Q: How does a binder grip a surface crowded with carboxylates, where burying a charge is costly unless it finds a partner? The target is barstar, the barnase inhibitor, from Micromonosporaceae, and the binder is a nanobody.

Target sequence: MADDEDLPVLVVDGAAFSDLEGFAREISKLIPYGGTWNGNLNDFDGLLRGKWGPFPEGGWVFRWVNSDLSRTALGYEATAVWREGLRRRCHPSHREGLEADIAAARRGEGETLFDMIVEMIRAHGAGGEEWEDNVVLELV

Starting nanobody: DVQLVESGGGLVQPGGSLRLSCAASESSFKKYKMAWYRQGPGEQRELVAVINRWNLPDYADSVKGRFTISRDNAKNMVYLLMSNLRPEDTAVYYCNRLKGEPWGQGTQVTVSS

Here is the predicted structure of the unmutated complex.
């Protein structure tokens, strides 16, 4: 798959982090003019949105090298930890569902953070809901 | 192919609050990003808020901190809680899947003293 001519390439190295906090630091290095992202997934999809986010509006290549390491680093254990952190803000009516999701992650079941993040990125590229943002994901 | 019905608009004073509701006729909407748009007098329709299928929201800068989008997939409902309303929030508000068509009738929000 070609990089669509002259699109900027932004590289994330899966060997450079071992958890979501580390992923956030690596993403922050890519944000122009000293911008940062603190790892709040509520904001991640918005970072990718060309109209509102900080990345090139005409499109770019998200080149994720060593992505197999990221699948482990953002795997079920990291997912369980992240969901456990949501307890503080979980409306009581959603608590049973949240606890079920935590238990599933601890059993190695369901979507991982890696799966969610990849889906979020792909939504902003070809075939996605927000394809006009022209984000080209490369998992290497 | 899917009907969306917006409701909850009305006349409110500056600083007031309203909750808009959006009823979708089919459960297929739960897999899509859902959005609220608005169109003020003489203006183009603009994206106000988006929520993905994991209930992770995003907002236009003009409403951040004042508006809250949420969804209830079991009821096929999307909501927009608007607080600290300003005259410039006056618009017809529309709900849809992100970049979806067709549009519903919308619900009028008027912020006036």
């Amino acid at each position: 798959m070609a990089d669509d001519e002259d699109l900027p390439v932004l590289v994330v190295d899966g060997a450079a982090f071992s958890d979501l906090e580390g992923f956030a630091r690596e993403i922050s290095k890519l944000i122009p003019y000293g911008g940062t992202w603190n790892g709040n997934l509520n904001d991640f999809d918005g970072l990718l949105r060309g109209k509102w986010g900080p990345f090139p509006e005409g499109g770019w290549v998200f080149r994720w090298v060593n992505s197999d390491l990221s699948r482990t680093a953002l795997g079920y254990e990291a997912t369980a930890v992240w969901r456990e952190g949501l307890r503080r803000r979980c409306h009581p009516s959603h608590r049973e569902g949240l606890e079920a999701d935590i238990a599933a992650a601890r059993r190695g079941e369901g979507e991982t953070l890696f799966d969610m993040i990849v889906e979020m990125i792909r939504a902003h590229g070809a075939g996605g809901e927000e394809w006009e943002d022209n984000v080209v994901l490369e998992l290497v | 192919d899917v009907q969306l019905v917006e409701s909850g608009g009305g006349l409110v004073q500056p600083g007031g609050s309203l909750r808009l509701s959006c009823a979708a006729s089919e459960s297929s909407f739960k897999k899509y990003k859902m959005a609220w748009y608005r169109q003020g007098p003489g203006e183009q329709r603009e994206l106000v808020a988006v929520i993905n299928r994991w209930n992770l929201p995003d907002y236009a800068d003009s409403v951040k901190g004042r508006f809250t989008i949420s969804r209830d997939n079991a009821k096929n409902m999307v909501y927009l809680l608007m607080s600290n309303l300003r005259p410039e929030d006056t618009a017809v508000y529309y709900c849809n899947r992100l970049k979806g068509e067709p549009w519903g009738q919308g619900t009028q929000v008027t912020v006036s003293s």

A: It starts by pairing charges and covering the nonpolar patches between them. Binder K33 forms salt bridges with target D45 and E130, binder R53 with target E111 and E119, and binder K99 with target E132. Binder W54 lies against target M116 and M120, while binder L47, D58 and A60 meet target W52. Numbering is sequential along each chain, with no antibody scheme. All structures and effects on binding here are computed predictions, not measurements.

Q: Call the best design so far the parent. Is there any binding benefit from L98Y?

A: None, it is a predicted liability. In the parent, L98 in CDR3 rests against target E130. With the larger tyrosine there, the candidate has no reliable placement on the target, so its contacts cannot tell us why. Leucine stays.

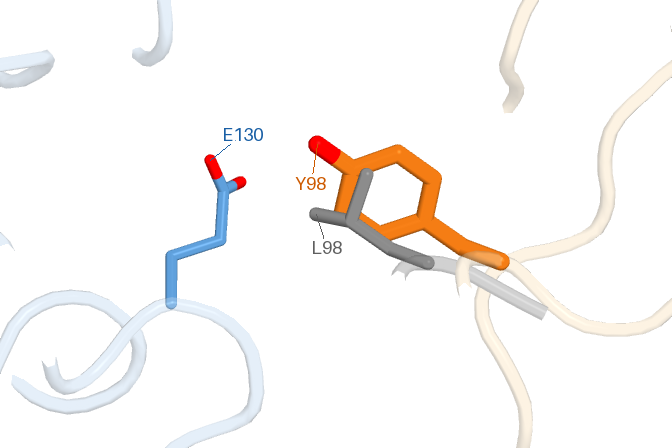
L98Y beside target E130, with the old side chain gray, the new one orange and the target blue. The close-ups each come from a single predicted structure, whose polar contacts are dashed; the text goes by what most predictions agree on, which may be fewer bonds.

Q: Is Y32N+K33S+R53N+L98Y a poorer binder than the parent?

A: Yes, it is predicted to be poorer. Binder Y32 only grazes target E129, but binder K33 and R53 supply salt bridges that neutral serine and asparagine cannot. Losing those charges plausibly hurts, although the candidate's binding mode is uncertain and it also carries the unfavorable L98Y.

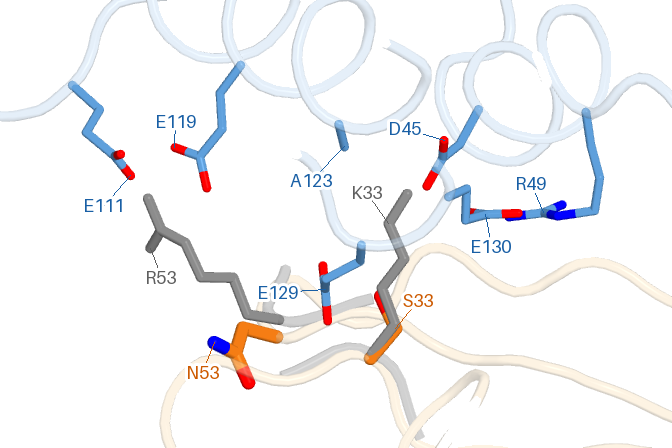
K33S and R53N, overlaid on the parent's pose, near target D45, E111, E119 and E130.

Q: Does R53H make this a better binder?

A: No, a worse one in the prediction. Binder R53 in CDR2 reaches target E111 and E119. Histidine is shorter and mostly uncharged at neutral pH, so it probably cannot sustain that pairing, though there is no trustworthy model of the complex to confirm it.

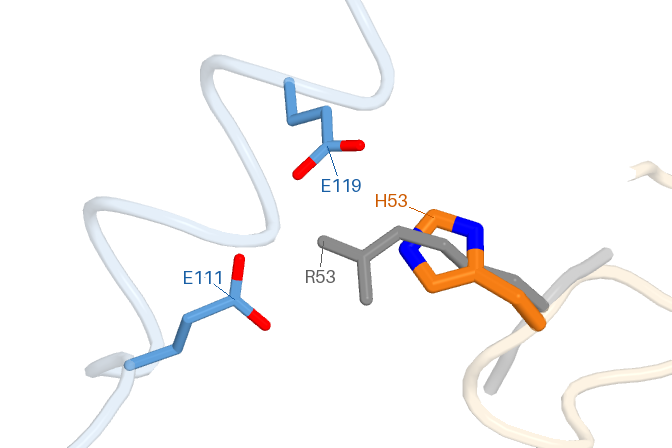
R53H with target E111 and E119.

Q: Could D58N weaken the interaction with the target?

A: Unlikely; it is predicted to strengthen it greatly, and this candidate becomes the parent. Binder D58 in CDR2 sits against target G46 and W52 and forms a salt bridge with target R49. Asparagine keeps the packing and hydrogen-bonds to that arginine instead. Binder L47 also gains contact with target R49, and binder L56 with target W82. Target D45 is close by, so a reasonable inference is that the neutral amide relieves repulsion while still satisfying the arginine.

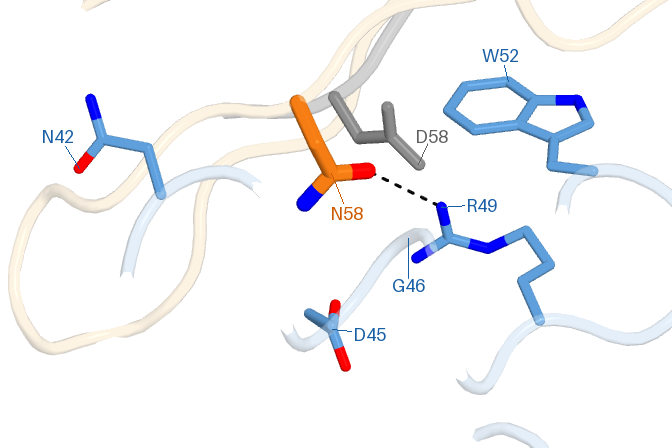
D58N among target N42, D45, G46, R49 and W52.

Q: If V50A+R53V+N58Y+L98F went into the binder, would the complex be more or less stable?

A: Much less stable, by prediction. The edits shrink binder V50, which brushes target R49 and W52, remove the charge of binder R53, and put rings in place of binder N58 and L98. No dependable arrangement emerges, so the blame cannot be divided.

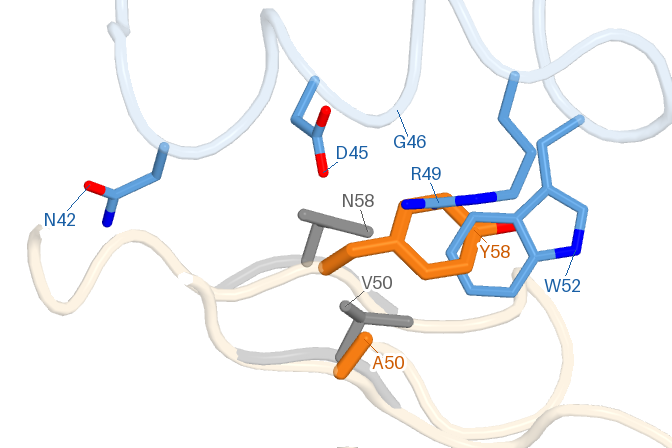
N58Y and V50A, overlaid on the parent's pose, near target G46, R49 and W52.

Q: Any binding benefit from P57M+N58M+Y59L+L98F?

A: None, the set is a predicted liability. Binder M57 gains a backbone hydrogen bond to target N42, and binder F98 still meets target E130. However, binder M58 gives up the hydrogen bond to target R49 and the packing against target G46 and W52. Binder L59 has no lasting contact, and binder L47 comes away from target R49 and W52. The loosening of that patch may outweigh the gains.

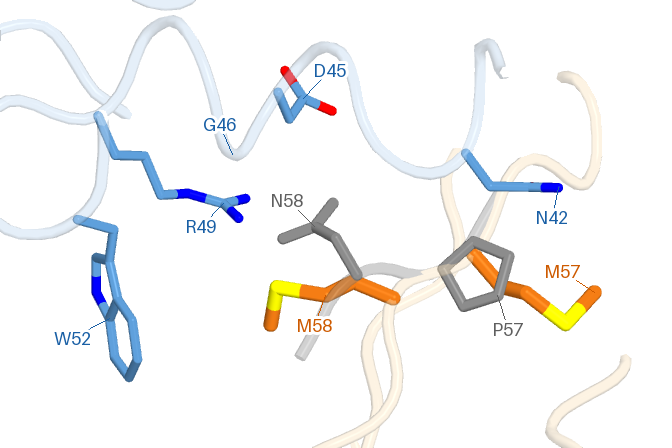
N58M and P57M with target N42, G46, R49 and W52.

Q: Is the P57A candidate a poorer binder than the parent?

A: No, it is predicted to be better, and P57A is carried forward with D58N. Binder P57 in CDR2 simply leans on target N42, whereas alanine makes a backbone hydrogen bond to it. Proline lacks a backbone NH and restricts the loop's shape, so replacing it probably permits that bond. Binder N58 also bonds to the backbone of target N42, binder V50 meets target R49, and target M120 trades its contact with binder W54 for one with binder L56.

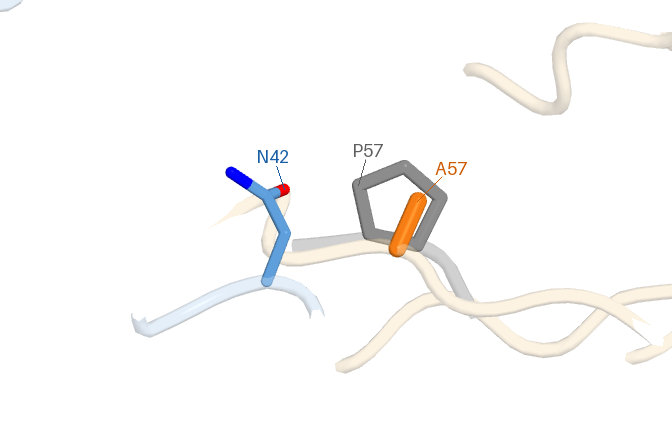
P57A beside target N42.

Q: Does L98Y make this new parent a better binder?

A: No, it is modelled as a far worse one. Tyrosine touches target E130 as leucine does, but distant contacts disappear: binder L47 with target W52, binder V50 with target R49, and binder N58 with the backbone of target N42. The bulky ring may shift how the whole nanobody sits.

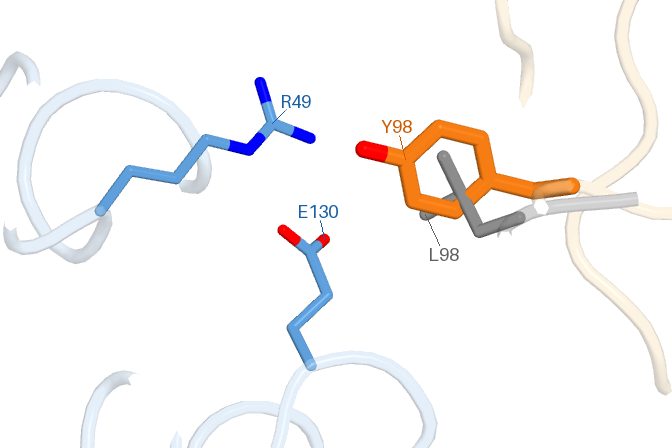
L98Y with target R49 and E130.

Q: Could N52R+N55R+Y59F+L98I weaken the interaction?

A: Yes, it is expected to weaken it severely. In the parent, binder N52, N55 and Y59 only skim target M120, N42 and W52, respectively, and binder L98 meets target E130. The candidate cannot be placed with confidence, so the cause is unclear. Extra positive charge is evidently no guarantee, even against an acidic target.

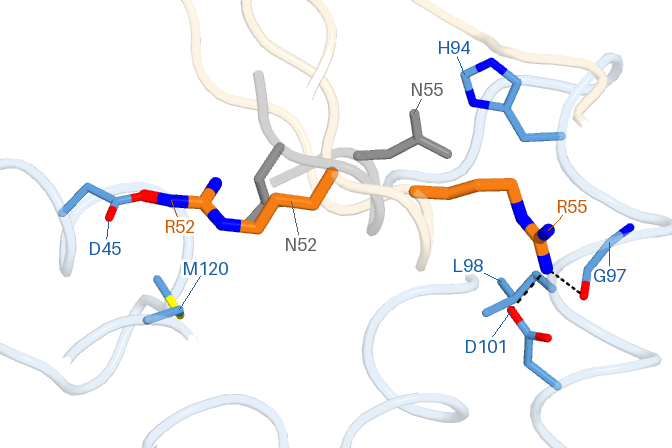
N55R and N52R with target D45, H94, D101 and M120.

Q: With W54F+L56I+N58Q+Y59R, would the complex be more or less stable?

A: Far less stable, as computed. Binder F54 keeps the packing against target E111, M116 and E119, but has no donor to replace tryptophan's hydrogen bond to E111. Binder I56 exchanges target N42 for W82. Binder Q58 still bonds to target R49 but loses its hold on target N42, G46 and W52, suggesting that the longer amide fits poorly. Binder positions 47, 59 and 60 also lose touch with target W52. No edit is isolated here.

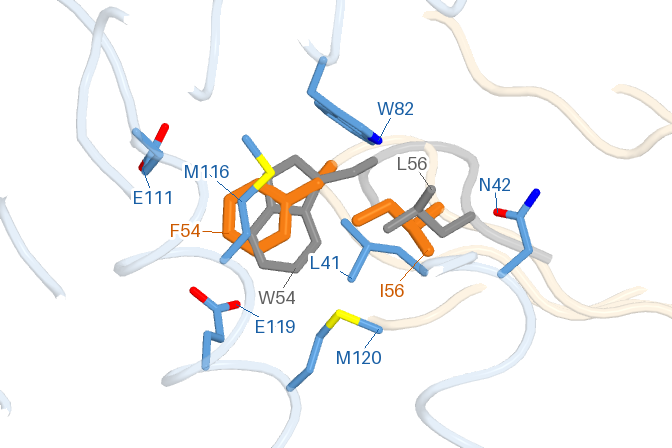
L56I and W54F among target L41, W82, E111, M116, E119 and M120.

Q: Is any binding benefit to be had from Y32F+W54Y+Y59H+K99G?

A: None, it is a large predicted liability. Binder F32 and H59 remain marginal contacts, and binder Y54 even adds a hydrogen bond to target E119. But K99G removes the CDR3 salt bridge to target E132, and binder N58 loses its bond to the backbone of target N42. The missing lysine is a plausible cause, though the other edits may contribute.

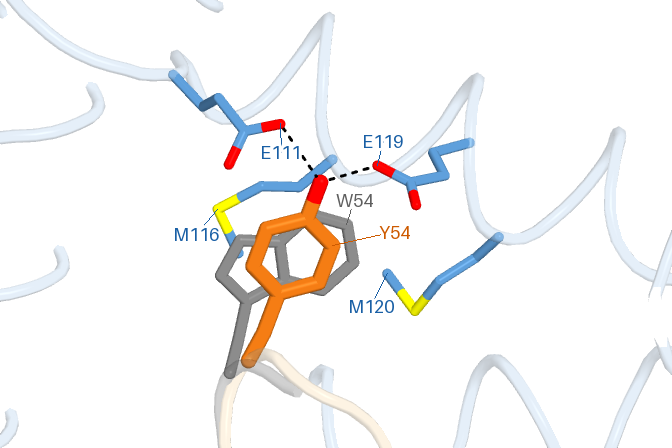
W54Y with target E111, M116, E119 and M120.

Q: Is K33G+N58Q+Y59M+L98F a poorer binder than the parent?

A: Yes, far poorer by prediction. Glycine removes the CDR1 lysine that pairs with target D45 and E130, while glutamine lengthens the amide next to target R49. The other edits lie by target W52 and E130. Without a credible pose, lost charge pairing and poor fit are only likely explanations.

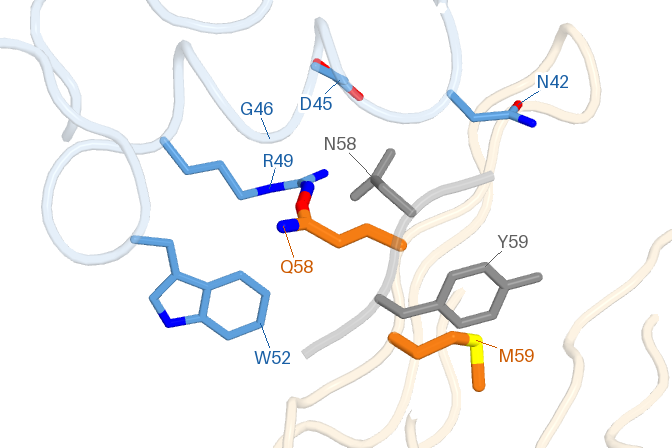
N58Q and Y59M near target N42, D45, R49 and W52.

Q: Does S28T make this a better binder?

A: No, its predicted binding is about the same, and the parent stays. Neither serine nor threonine at this CDR1 position keeps contact with the target, so the added methyl group presumably has little to act on.

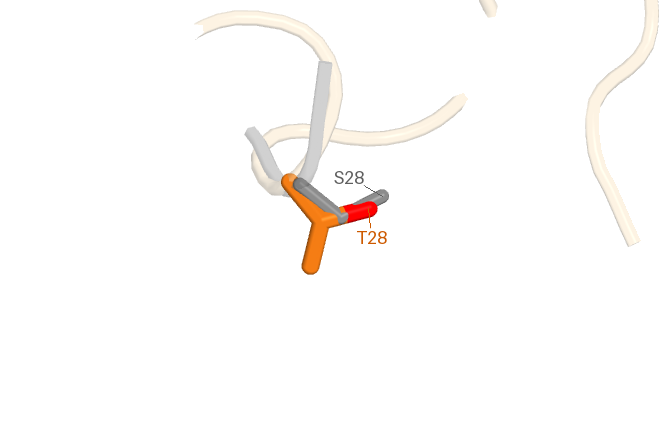
S28T, with no target residue near enough to draw.

Q: Could S28T+K30G+Y32G+L98I weaken the interaction?

A: Unlikely; the prediction is a stronger one, and this candidate becomes the parent. Binder positions 28 and 30 stay off the target, and binder G32 grazes target E129 as the tyrosine does. Binder I98 now lies against target E129 as well as E130. Binder K33 gains a hydrogen bond to target H124, and binder N58 gains one to target D45 while losing its bond to the backbone of target N42. Isoleucine's branching may suit the glutamates' nonpolar stems, or the glycines may let CDR1 settle, but the credit belongs to the set.

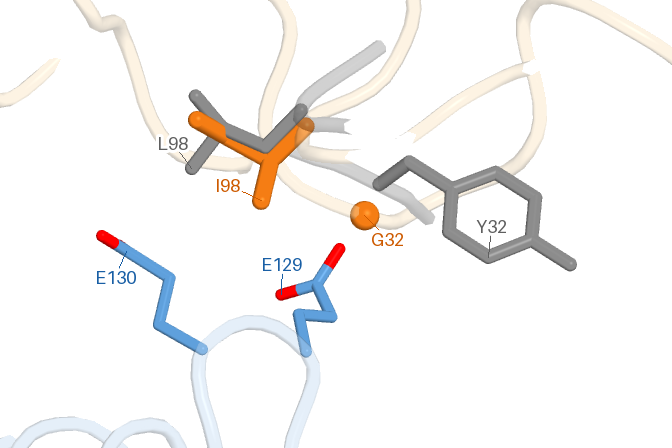
L98I and Y32G beside target E129 and E130.

Q: If I98Y went in, would the complex be more or less stable?

A: Much less stable in the model. Tyrosine keeps contact with target E130 but not E129. Binder K33 loses its bond to target H124, and binder L47 parts from target R49 and W52. Tyrosine fares badly here in three different parents, which suggests that a compact aliphatic side chain seats the binder better.

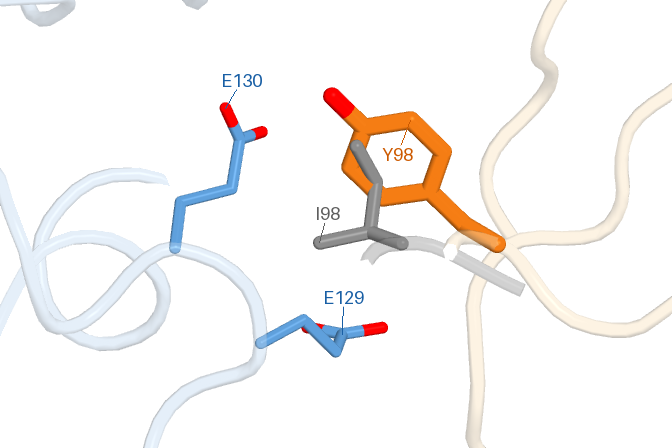
I98Y beside target E129 and E130.

Q: Any binding benefit from Y59W?

A: None, it is a computed liability. Tyrosine and tryptophan at this CDR2 position both make only glancing contact with target W52, so the contacts do not explain the decline.

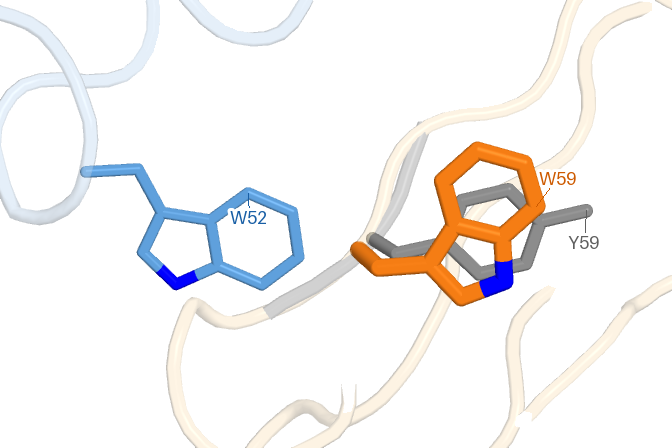
Y59W near target W52.

Q: Is the A57F candidate a poorer binder than the parent?

A: Yes, it is predicted to be far poorer. Phenylalanine keeps the backbone hydrogen bond to target N42 and adds packing there, but neighboring binder N58 loses contact with target G46. The ring may nudge the loop out of place, although that is a small visible change for so large an effect.

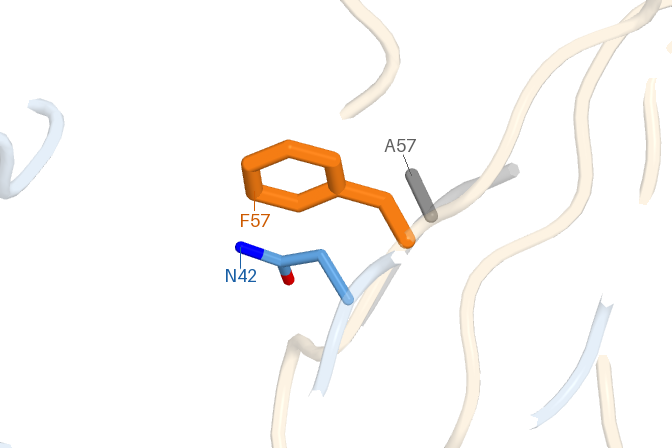
A57F beside target N42.

Q: Which design comes out best overall?

A: The one carrying S28T+K30G+Y32G+P57A+D58N+L98I. It is predicted to bind far better than the starting nanobody, and its interface is modelled with confidence.

Final sequence: DVQLVESGGGLVQPGGSLRLSCAASESTFGKGKMAWYRQGPGEQRELVAVINRWNLANYADSVKGRFTISRDNAKNMVYLLMSNLRPEDTAVYYCNRIKGEPWGQGTQVTVSS

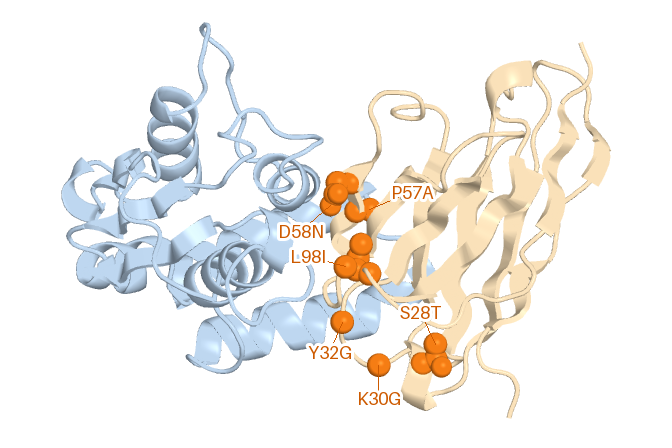
The whole final complex, with the target pale blue, the binder pale orange and the side chains that differ from the start as orange spheres.

Q: What does this target want from a binder?

A: The predictions favor positive charges placed where they meet a carboxylate: binder K33 at target D45 and E130, binder R53 at target E111 and E119, and binder K99 at target E132. Nonpolar packing accompanies them, with binder W54 against target M116 and the nearby glutamates, binder L56 against target L41, W82 and M120, and framework L47 and A60 around target W52.

The clearest preferences, each supported by a single edit, lie in CDR2. Binder position 58 does best with a short neutral amide, which can hydrogen-bond to both target D45 and R49, and position 57 with a small residue that has a free backbone NH. At binder position 98 the predictions favor an aliphatic side chain, isoleucine in the best design.

They argue against tyrosine at binder position 98, phenylalanine at 57, tryptophan at 59 and histidine at 53. Less certainly, because those edits come in groups, they also argue against lengthening the side chain at 58 or removing the lysines at 33 and 99.